The surface this binder covered was mostly helical, with exposed aromatic and aliphatic side chains lying among lysines, arginines and glutamates. It belonged to a YkgJ family cysteine cluster protein from a Nitrospirota bacterium.

The target sequence was: MMILDSQRDAEVDERETLSAEQIALEIKRVFEEISPLIESFTSLVCPTCMNVCCRHKHSLYDEEDRLFLNALGVGAENNLNLDPEGPCEFLKETGCVRPRWLRPFRCTWYFCEGLLKYMPEASGKRYREMVKKLNDLIELRKKLLSIKKAPL

We began with this 94-residue minibinder: MRYARVRILLPDPDGEPEERDVRAEVEELEDEDGDVYLRLSFEFEDDDDGRTYYAYAVAFLDDDGNFFALGLFSEDDDYPYILHVVDIEFEDDD

This is the structural model for those sequences.
């Protein structure tokens, strides 16, 4: 009895799904590792900052964010009912209430001028480690995108 | 004033990333361990929207004594992409 093409198609789809989920789990792990590095800088600078840079327009998910969250089985909807220039809905007195992996990637790679001046001066070693993990995230996100756009 | 020619990689969602040369102002600094690093300040124009954006990059010495850039990021909050520095060439003053 021959195996149907639908079984092969399902098997290929399952392998693609597992590979995407494996990459997404690795992305989540790197987010969890980089978060204390970033917090070690932002916790000393941002509480006294006069400029709020967490604005709603920056809290919106892009295509790569949605691919990542969907691969984890997590919803990735944007709230378009808020003022784009207003403060992010997840920003509270203690900072962002979301785990870093649930935030748009921009929230992890964007640094204001004040932070960019402070971080390497405070610790070149921690800054280099943080940037290394940022590069890992960039490469993993590209890998996930390429899997979803691979030709059949 | 110290300057460098910095080659950046501009992302293109519809095609291949574009390499662009920019002229950066160089500030030589020391970290807490006394290791020298550079802050590079520059601007670039995105051809897709015609706007000028501002960015910083930080460069550290490698084991061979050459500077390399770590993490180039637009400080302009309207720019939607992360930037990469792929080369740094310092300008000599006479």
């Amino acid at each position: 009895m021959m195996i149907l093409d639908s079984q092969r198609d399902a098997e290929v789809d399952e392998r693609e799904t597992l590979s995407a989920e494996q990459i997404a789990l690795e992305i989540k792990r790197v987010f969890e590792e980089i978060s204390p590095l970033i917090e070690s800088f932002t916790s000393l600078v941002c509480p006294t900052c006069m400029n709020v840079c967490c604005r709603h327009k920056h809290s919106l998910y892009d295509e790569e964010d949605r691919l990542f969250l969907n691969a984890l089985g997590v919803g990735a909807e944007n709230n378009l009912n808020l003022d784009p220039e207003g403060p992010c809905e997840f920003l509270k007195e203690t900072g962002c209430v979301r785990p870093r992996w649930l935030r748009p990637f921009r929230c992890t790679w964007y640094f204001c001028e004040g932070l960019l001046k402070y971080m390497p001066e405070a610790s070149g070693k921690r800054y280099r480690e943080m940037v290394k993990k940022l590069n890992d995230l960039i490469e993993l996100r590209k890998k996930l995108l390429s899997i979803k756009k691979a030709p059949l | 004033m110290r300057y460098a020619r910095v080659r950046i990689l501009l992302p293109d969602p519809d095609g291949e990333p574009e390499e662009r040369d920019v002229r950066a102002e160089v500030e030589e600094l020391e970290d807490e361990d006394g290791d020298v690093y550079l802050r590079l300040s520059f601007e670039f124009e995105d051809d897709d929207d015609g706007r000028t954006y501002y960015a910083y990059a930080v460069a550290f010495l490698d084991d061979d004594g050459n500077f390399f850039a770590l993490g180039l990021f637009s400080e302009d909050d309207d720019y939607p992409y992360i930037l990469h520095v792929v080369d740094i060439e310092f300008e000599d003053d006479d």

Every structure and every rise or fall in binding came from computation, and none was checked by experiment. The binder met the target with several strands and their loops. Each candidate was made from the reference, meaning the best design so far, and compared with it. Mutations always refer to the binder.

The first candidate changed Glu30 to Asn and Tyr79 to Asp, and predicted affinity decreased sharply. No reliable bound arrangement emerged. Glu30, on the second strand, had made no lasting contact, and the loop residue Tyr79 had only grazed the target's Arg106 and Trp109, so the contacts left the loss unexplained.

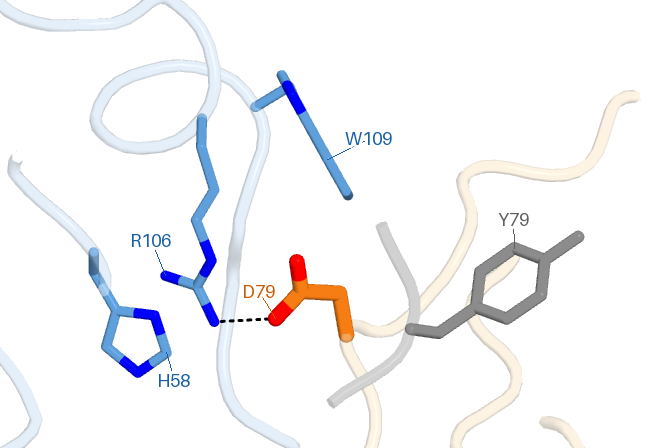
Tyr79 to Asp is shown near target His58, Arg106 and Trp109, with the old side chain gray, the new one orange and target residues blue. The close-ups each come from a single predicted structure, whose polar contacts are dashed; the discussion ignores those that don't recur across predictions.

Asp33 to Glu with Phe73 to Tyr was expected to reduce affinity greatly. The binder could not be placed with confidence. Asp33 had no stable partner, while Phe73, on the fifth strand, had brushed the target's Trp109, Phe111 and Leu116. A hydroxyl may have been unwelcome among those nonpolar groups.

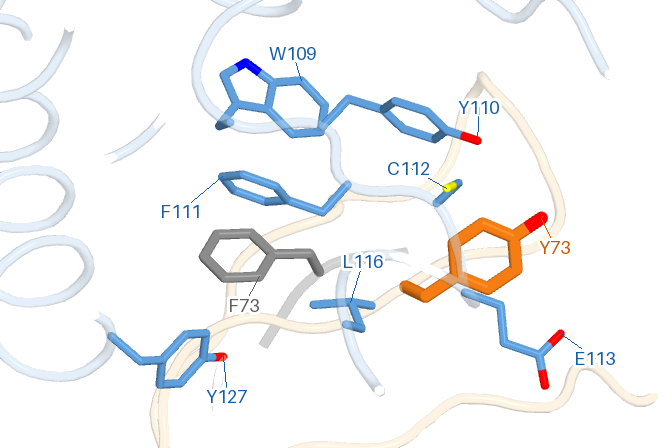
Phe73 to Tyr is shown with target Trp109, Phe111 and Leu116.

With Asp77 to Gln and Pro80 to Leu, predicted affinity fell steeply, and the binding mode became uncertain. In its loop, Asp77 had formed a salt bridge with the target's Arg55 and backbone hydrogen bonds with His58 and Arg106. Pro80 had skimmed Trp109. Losing either the charge or proline's rigidity could have unsettled this loop.

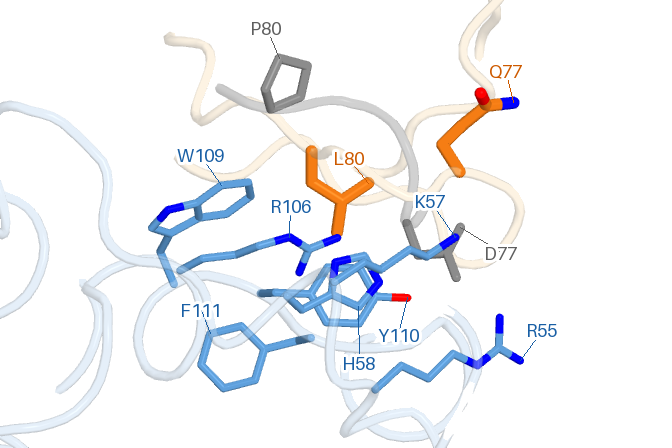
Asp77 to Gln and Pro80 to Leu appear with target Arg55, His58, Arg106 and Trp109.

Glu28 to Asp and Glu32 to Asp together were expected to reduce affinity. Position 28 made no steady contact either way. The loop residue Glu32 had hydrogen-bonded, backbone to backbone, with the target's Glu121, whereas Asp32 bonded to the backbone of Gly124. Binder Tyr37 also lost its packing on Glu121, suggesting that the shorter side chain disturbed the local fit.

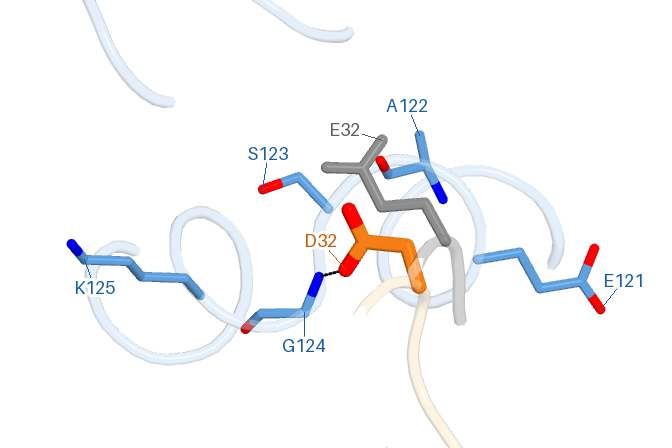
Glu32 to Asp is shown along target Glu121, Ala122, Ser123 and Gly124.

Next came Val58 to Gln and Tyr81 to Leu, with a large decrease in predicted affinity. No convincing complex formed. Val58, on the fourth strand, had rested against the target's Pro120 and Tyr127, a patch probably ill suited to a polar amide. Tyr81 had lightly touched Trp109, and its share of the loss was unknown.

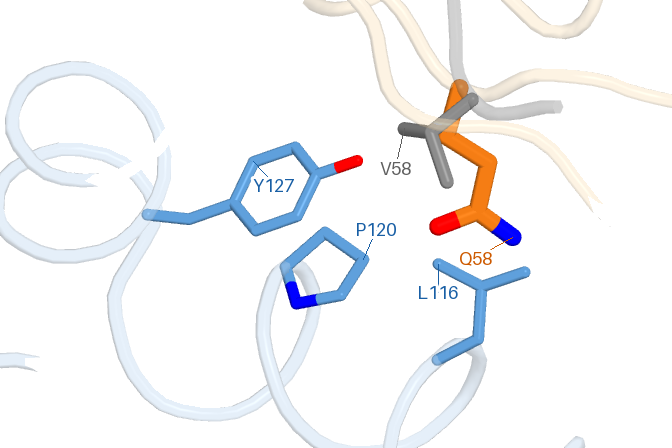
Val58 to Gln faces target Leu116, Pro120 and Tyr127.

Predicted affinity for Leu70 to Val with Ile82 to Asn was far lower, and the binder's position was unresolved. Leu70, on the fifth strand, had contacted the target's Val131, and the loop residue Ile82 had lain against Trp109 and Ile138. Shortening one and making the other polar probably sacrificed hydrophobic burial.

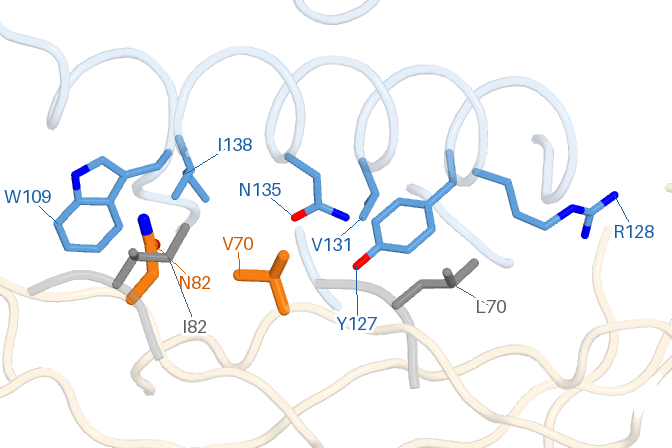
Leu70 to Val and Ile82 to Asn appear with target Trp109, Val131 and Ile138.

Glu32 to Asp returned alongside Asp78 to Glu, and predicted affinity decreased. Asp32 only grazed the target from Pro120 to Gly124, and binder Tyr37 again left Glu121. Glu78 kept the charge of Asp78 but lost its salt bridge to the target's Lys57, suggesting that reach mattered too. A new bridge from binder Asp31 to target Arg128 did not compensate.

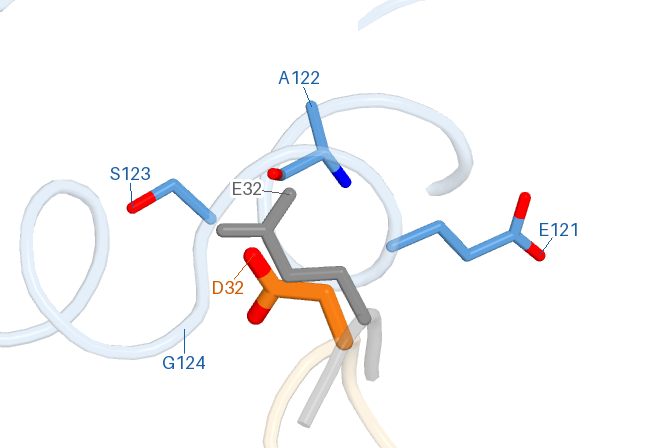
Glu32 to Asp is drawn beside target Glu121, Ala122, Ser123 and Gly124.

Mutating Tyr37 to Trp and His84 to Trp was expected to reduce affinity severely, and it gave no dependable structure of the complex. Tyr37, on the third strand, had covered the target's Pro120 and Glu121 and hydrogen-bonded to the latter's backbone. His84 had leaned on Ile138. The bulkier indoles may not have fitted.

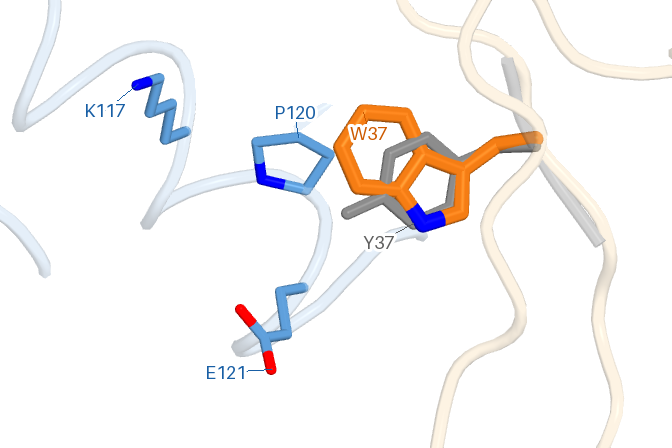
Tyr37 to Trp is shown with target Lys117, Pro120 and Glu121.

For Glu32 to Tyr with Tyr56 to Arg, predicted affinity dropped a long way, and the docking was uncertain. Tyr56, on the fourth strand, had packed against and hydrogen-bonded to the target's Glu113. Arginine might have paired with that acid, but any benefit was evidently outweighed, perhaps by losing the ring or crowding position 32.

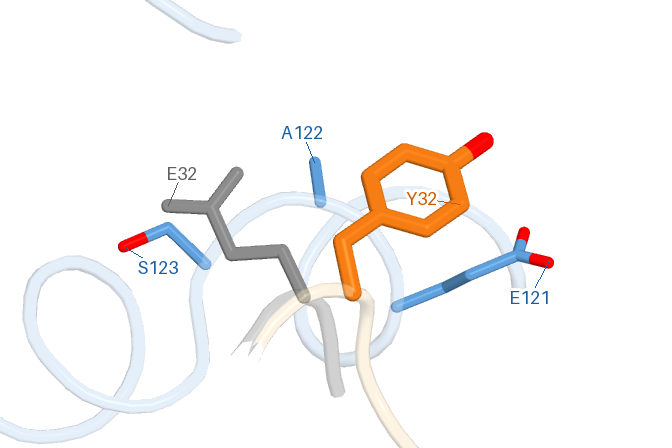
Glu32 to Tyr lies near target Glu121, Ala122 and Ser123.

Leu72 to Asn with Phe73 to Leu, both on the fifth strand, was expected to enhance affinity. Leu72 had lacked a steady partner, but Asn72 packed on the target's Tyr110 and hydrogen-bonded to the backbone of Phe111, a natural role for a small amide. Leu73 gave up phenylalanine's faint contacts. The binder shifted, releasing its Glu32 from the target's Glu121 and Ala122, while its Asp31 and Val36 engaged Arg128 and its Val58 reached Leu116. Neither mutation could be credited alone, and both entered the new reference.

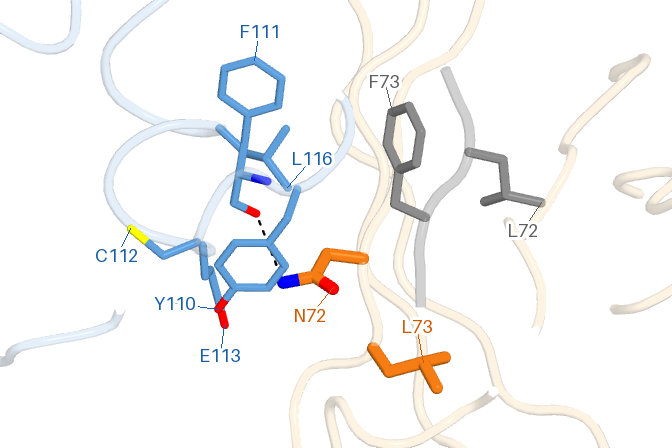
Leu72 to Asn and Phe73 to Leu appear with target Tyr110, Phe111 and Leu116.

Against that reference, Tyr56 to Phe with Phe68 to Ile decreased predicted affinity. Phe56 kept tyrosine's packing on the target's Glu113, Leu116 and Lys117. On the fifth strand, Phe68 had spanned Lys132 and Asn135, whereas Ile68 met only Val131, and binder Asp62 lost its salt bridge to Lys132. The lost ring seemed the likelier cause.

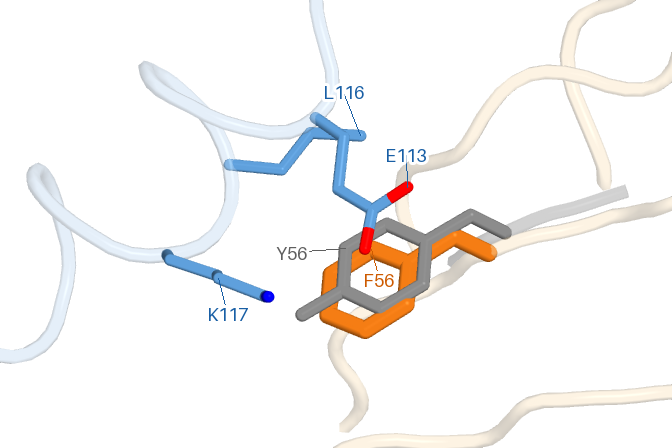
Tyr56 to Phe is shown against target Glu113, Leu116 and Lys117.

Leu70 to Tyr and Gly71 to Thr were together expected to reduce affinity. Leu70 had nestled among the target's Phe111, Leu116, Val131 and Leu134, but Tyr70 merely brushed Trp109, and Thr71 lost glycine's slight touch on Leu116. The binder moved, and its Asp31 and Val36 let go of Arg128. Added bulk plausibly displaced the strand.

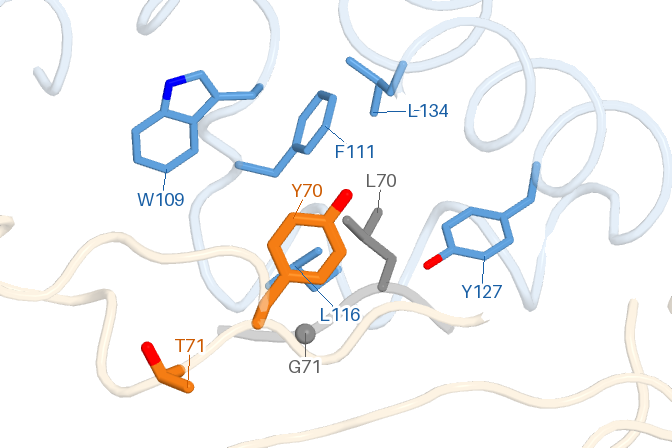
Leu70 to Tyr and Gly71 to Thr appear with target Trp109, Phe111, Leu116 and Leu134.

After Asp35 to Gln and Asp78 to Gln, predicted affinity decreased greatly. Gln35, on the third strand, still lay against the target's Arg128 but could not keep the salt bridge. Gln78 lost the bridge to Lys57 and only grazed His58. Binder Asp62 also parted from target Lys132. Neutral amides were apparently poor substitutes opposite these basic residues.

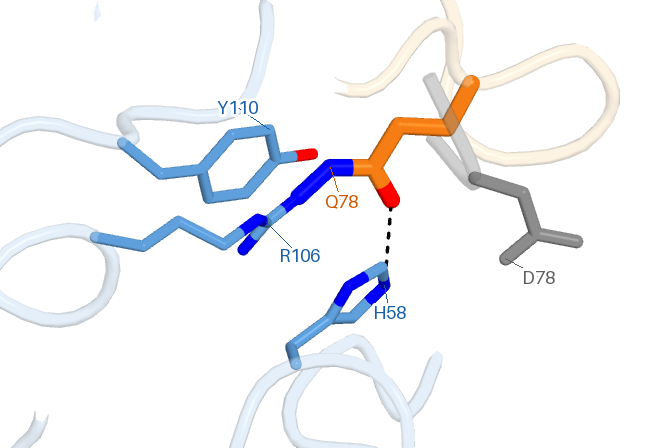
Asp78 to Gln is drawn with target His58, Arg106 and Tyr110.

Pairing Tyr56 to Phe with Val58 to Pro was expected to reduce affinity markedly. Both positions kept their packing partners, but Val58's backbone hydrogen bond with the target's Tyr127 disappeared, as did the links from binder Asp31 and Val36 to Arg128. Proline lacks a backbone NH and distorts strands, making it the likelier source, though Phe56 was never tested alone.

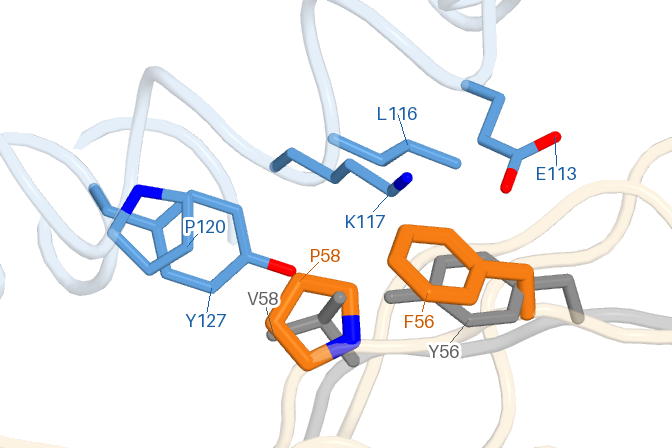
Val58 to Pro and Tyr56 to Phe face target Glu113, Leu116, Lys117, Pro120 and Tyr127.

Arg39 to Lys with Phe60 to Leu brought a steep decrease in predicted affinity, with no trustworthy binding mode. From the third strand, Arg39 had hydrogen-bonded to the target's Lys117 backbone and formed a salt bridge with Glu121. Phe60, on the fourth, had covered Tyr127, Arg128 and Val131. Lysine may have lacked guanidinium's hydrogen-bonding range, and leucine the ring's breadth.

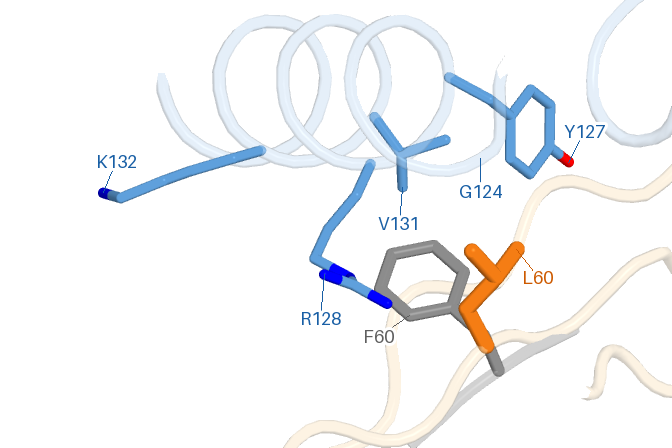
Phe60 to Leu is shown with target Tyr127, Arg128 and Val131.

When we exchanged Tyr37 to Arg and Arg39 to Tyr, predicted affinity fell drastically, and the complex was poorly defined. The swap removed the ring from the target's Pro120 and the charge from the position that paired with Glu121. The same chemical groups evidently could not serve from each other's places.

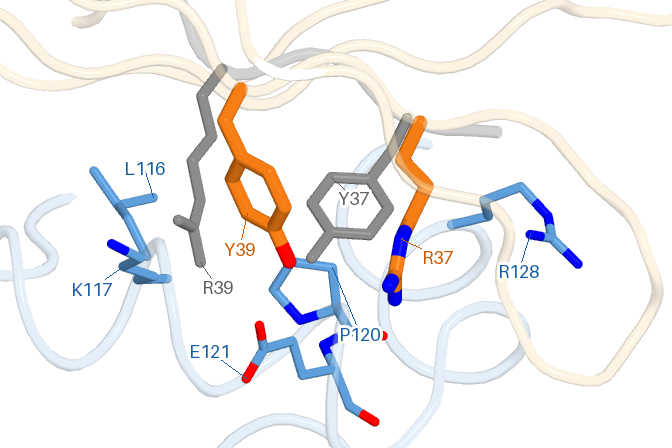
Arg39 to Tyr and Tyr37 to Arg appear with target Lys117, Pro120 and Glu121.

Asp63 to Glu with Ile82 to Met increased predicted affinity. Loop position 63 had no steady contact before or after. Met82 kept isoleucine's partners, the target's Phe105, Trp109 and Ile138, while binder Tyr79 gained packing on His58 and Pro80 a backbone hydrogen bond to Arg106. Flexible, nonpolar methionine may have let the loop settle, although its effect was not isolated. Both mutations were carried into the reference.

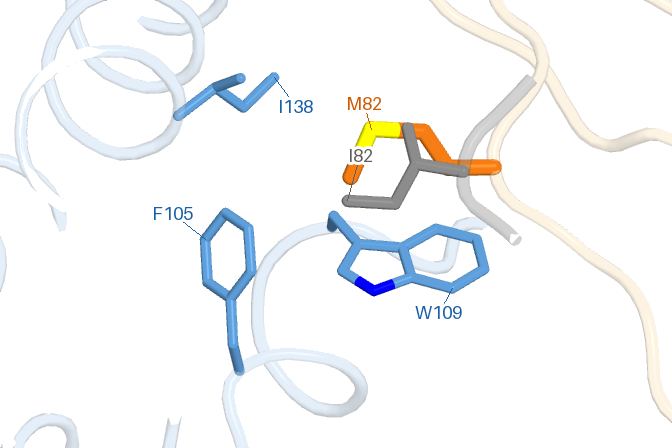
Ile82 to Met is shown among target Phe105, Trp109 and Ile138.

From there, Leu70 to Tyr with His84 to Phe was expected to reduce affinity greatly. Tyr70 hydrogen-bonded with the target's Trp109 and Tyr127 but lost leucine's contact with Leu116. Phe84 packed on Asn135 and Ile138, where histidine had only skimmed Lys142. As with the earlier Tyr70, the binder shifted and its Asp31 and Val36 released Arg128, suggesting that the new contacts cost it the overall fit.

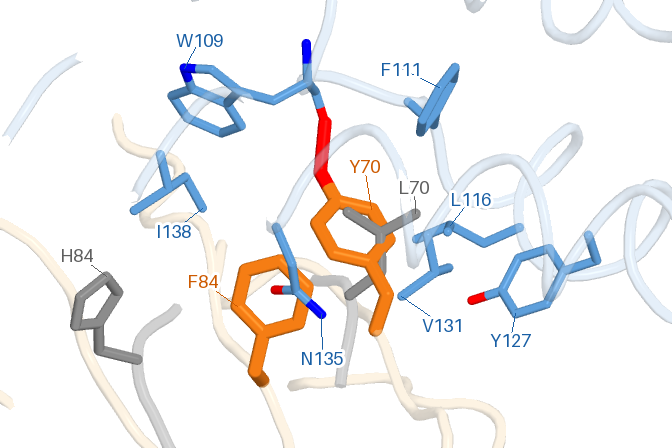
Leu70 to Tyr and His84 to Phe appear with target Trp109, Phe111, Tyr127, Asn135 and Ile138.

The best design therefore carried Asp63 to Glu, Leu72 to Asn, Phe73 to Leu and Ile82 to Met. Its interface was modelled with confidence, and its predicted affinity was far above that of the starting design.

Its sequence was: MRYARVRILLPDPDGEPEERDVRAEVEELEDEDGDVYLRLSFEFEDDDDGRTYYAYAVAFLDEDGNFFALGNLSEDDDYPYMLHVVDIEFEDDD

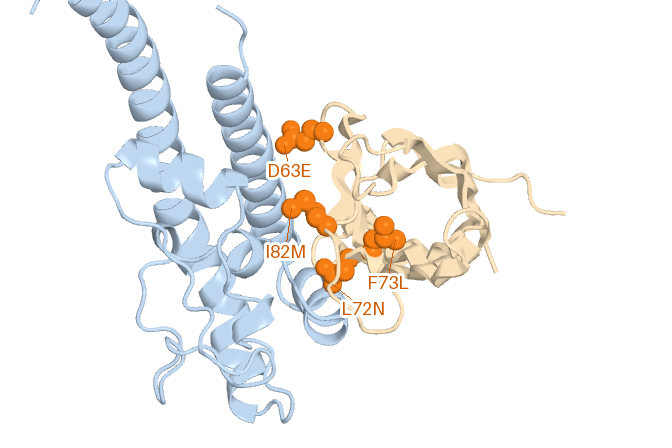
The final complex shows the target in pale blue and the binder in pale orange, with side chains that differ from the start as orange spheres.

So what did this target want? With mutations always made in pairs, the lessons were inferences. The predictions favored a nonpolar center, with binder Val58, Phe60 and Leu70 covering the target's Phe111, Leu116, Pro120, Tyr127 and Val131. Around it they favored aromatic rings at binder positions 37, 56 and 68, a small amide at 72 for the target's Phe111 backbone, and a flexible hydrophobic residue at 82 against Phe105, Trp109 and Ile138. Binder Tyr79 and Pro80 held the edge at target His58 and Arg106.

They also favored matched charges: binder Asp31 with target Arg128, Arg39 with Glu121, and Asp62 with Lys132, with the aspartates at binder positions 35, 77 and 78 left intact. What they argued against was neutralizing those aspartates, putting polar side chains at 58 or 82, placing proline at 58, shrinking the rings at 60 or 68, and making Leu70 either smaller or bulkier.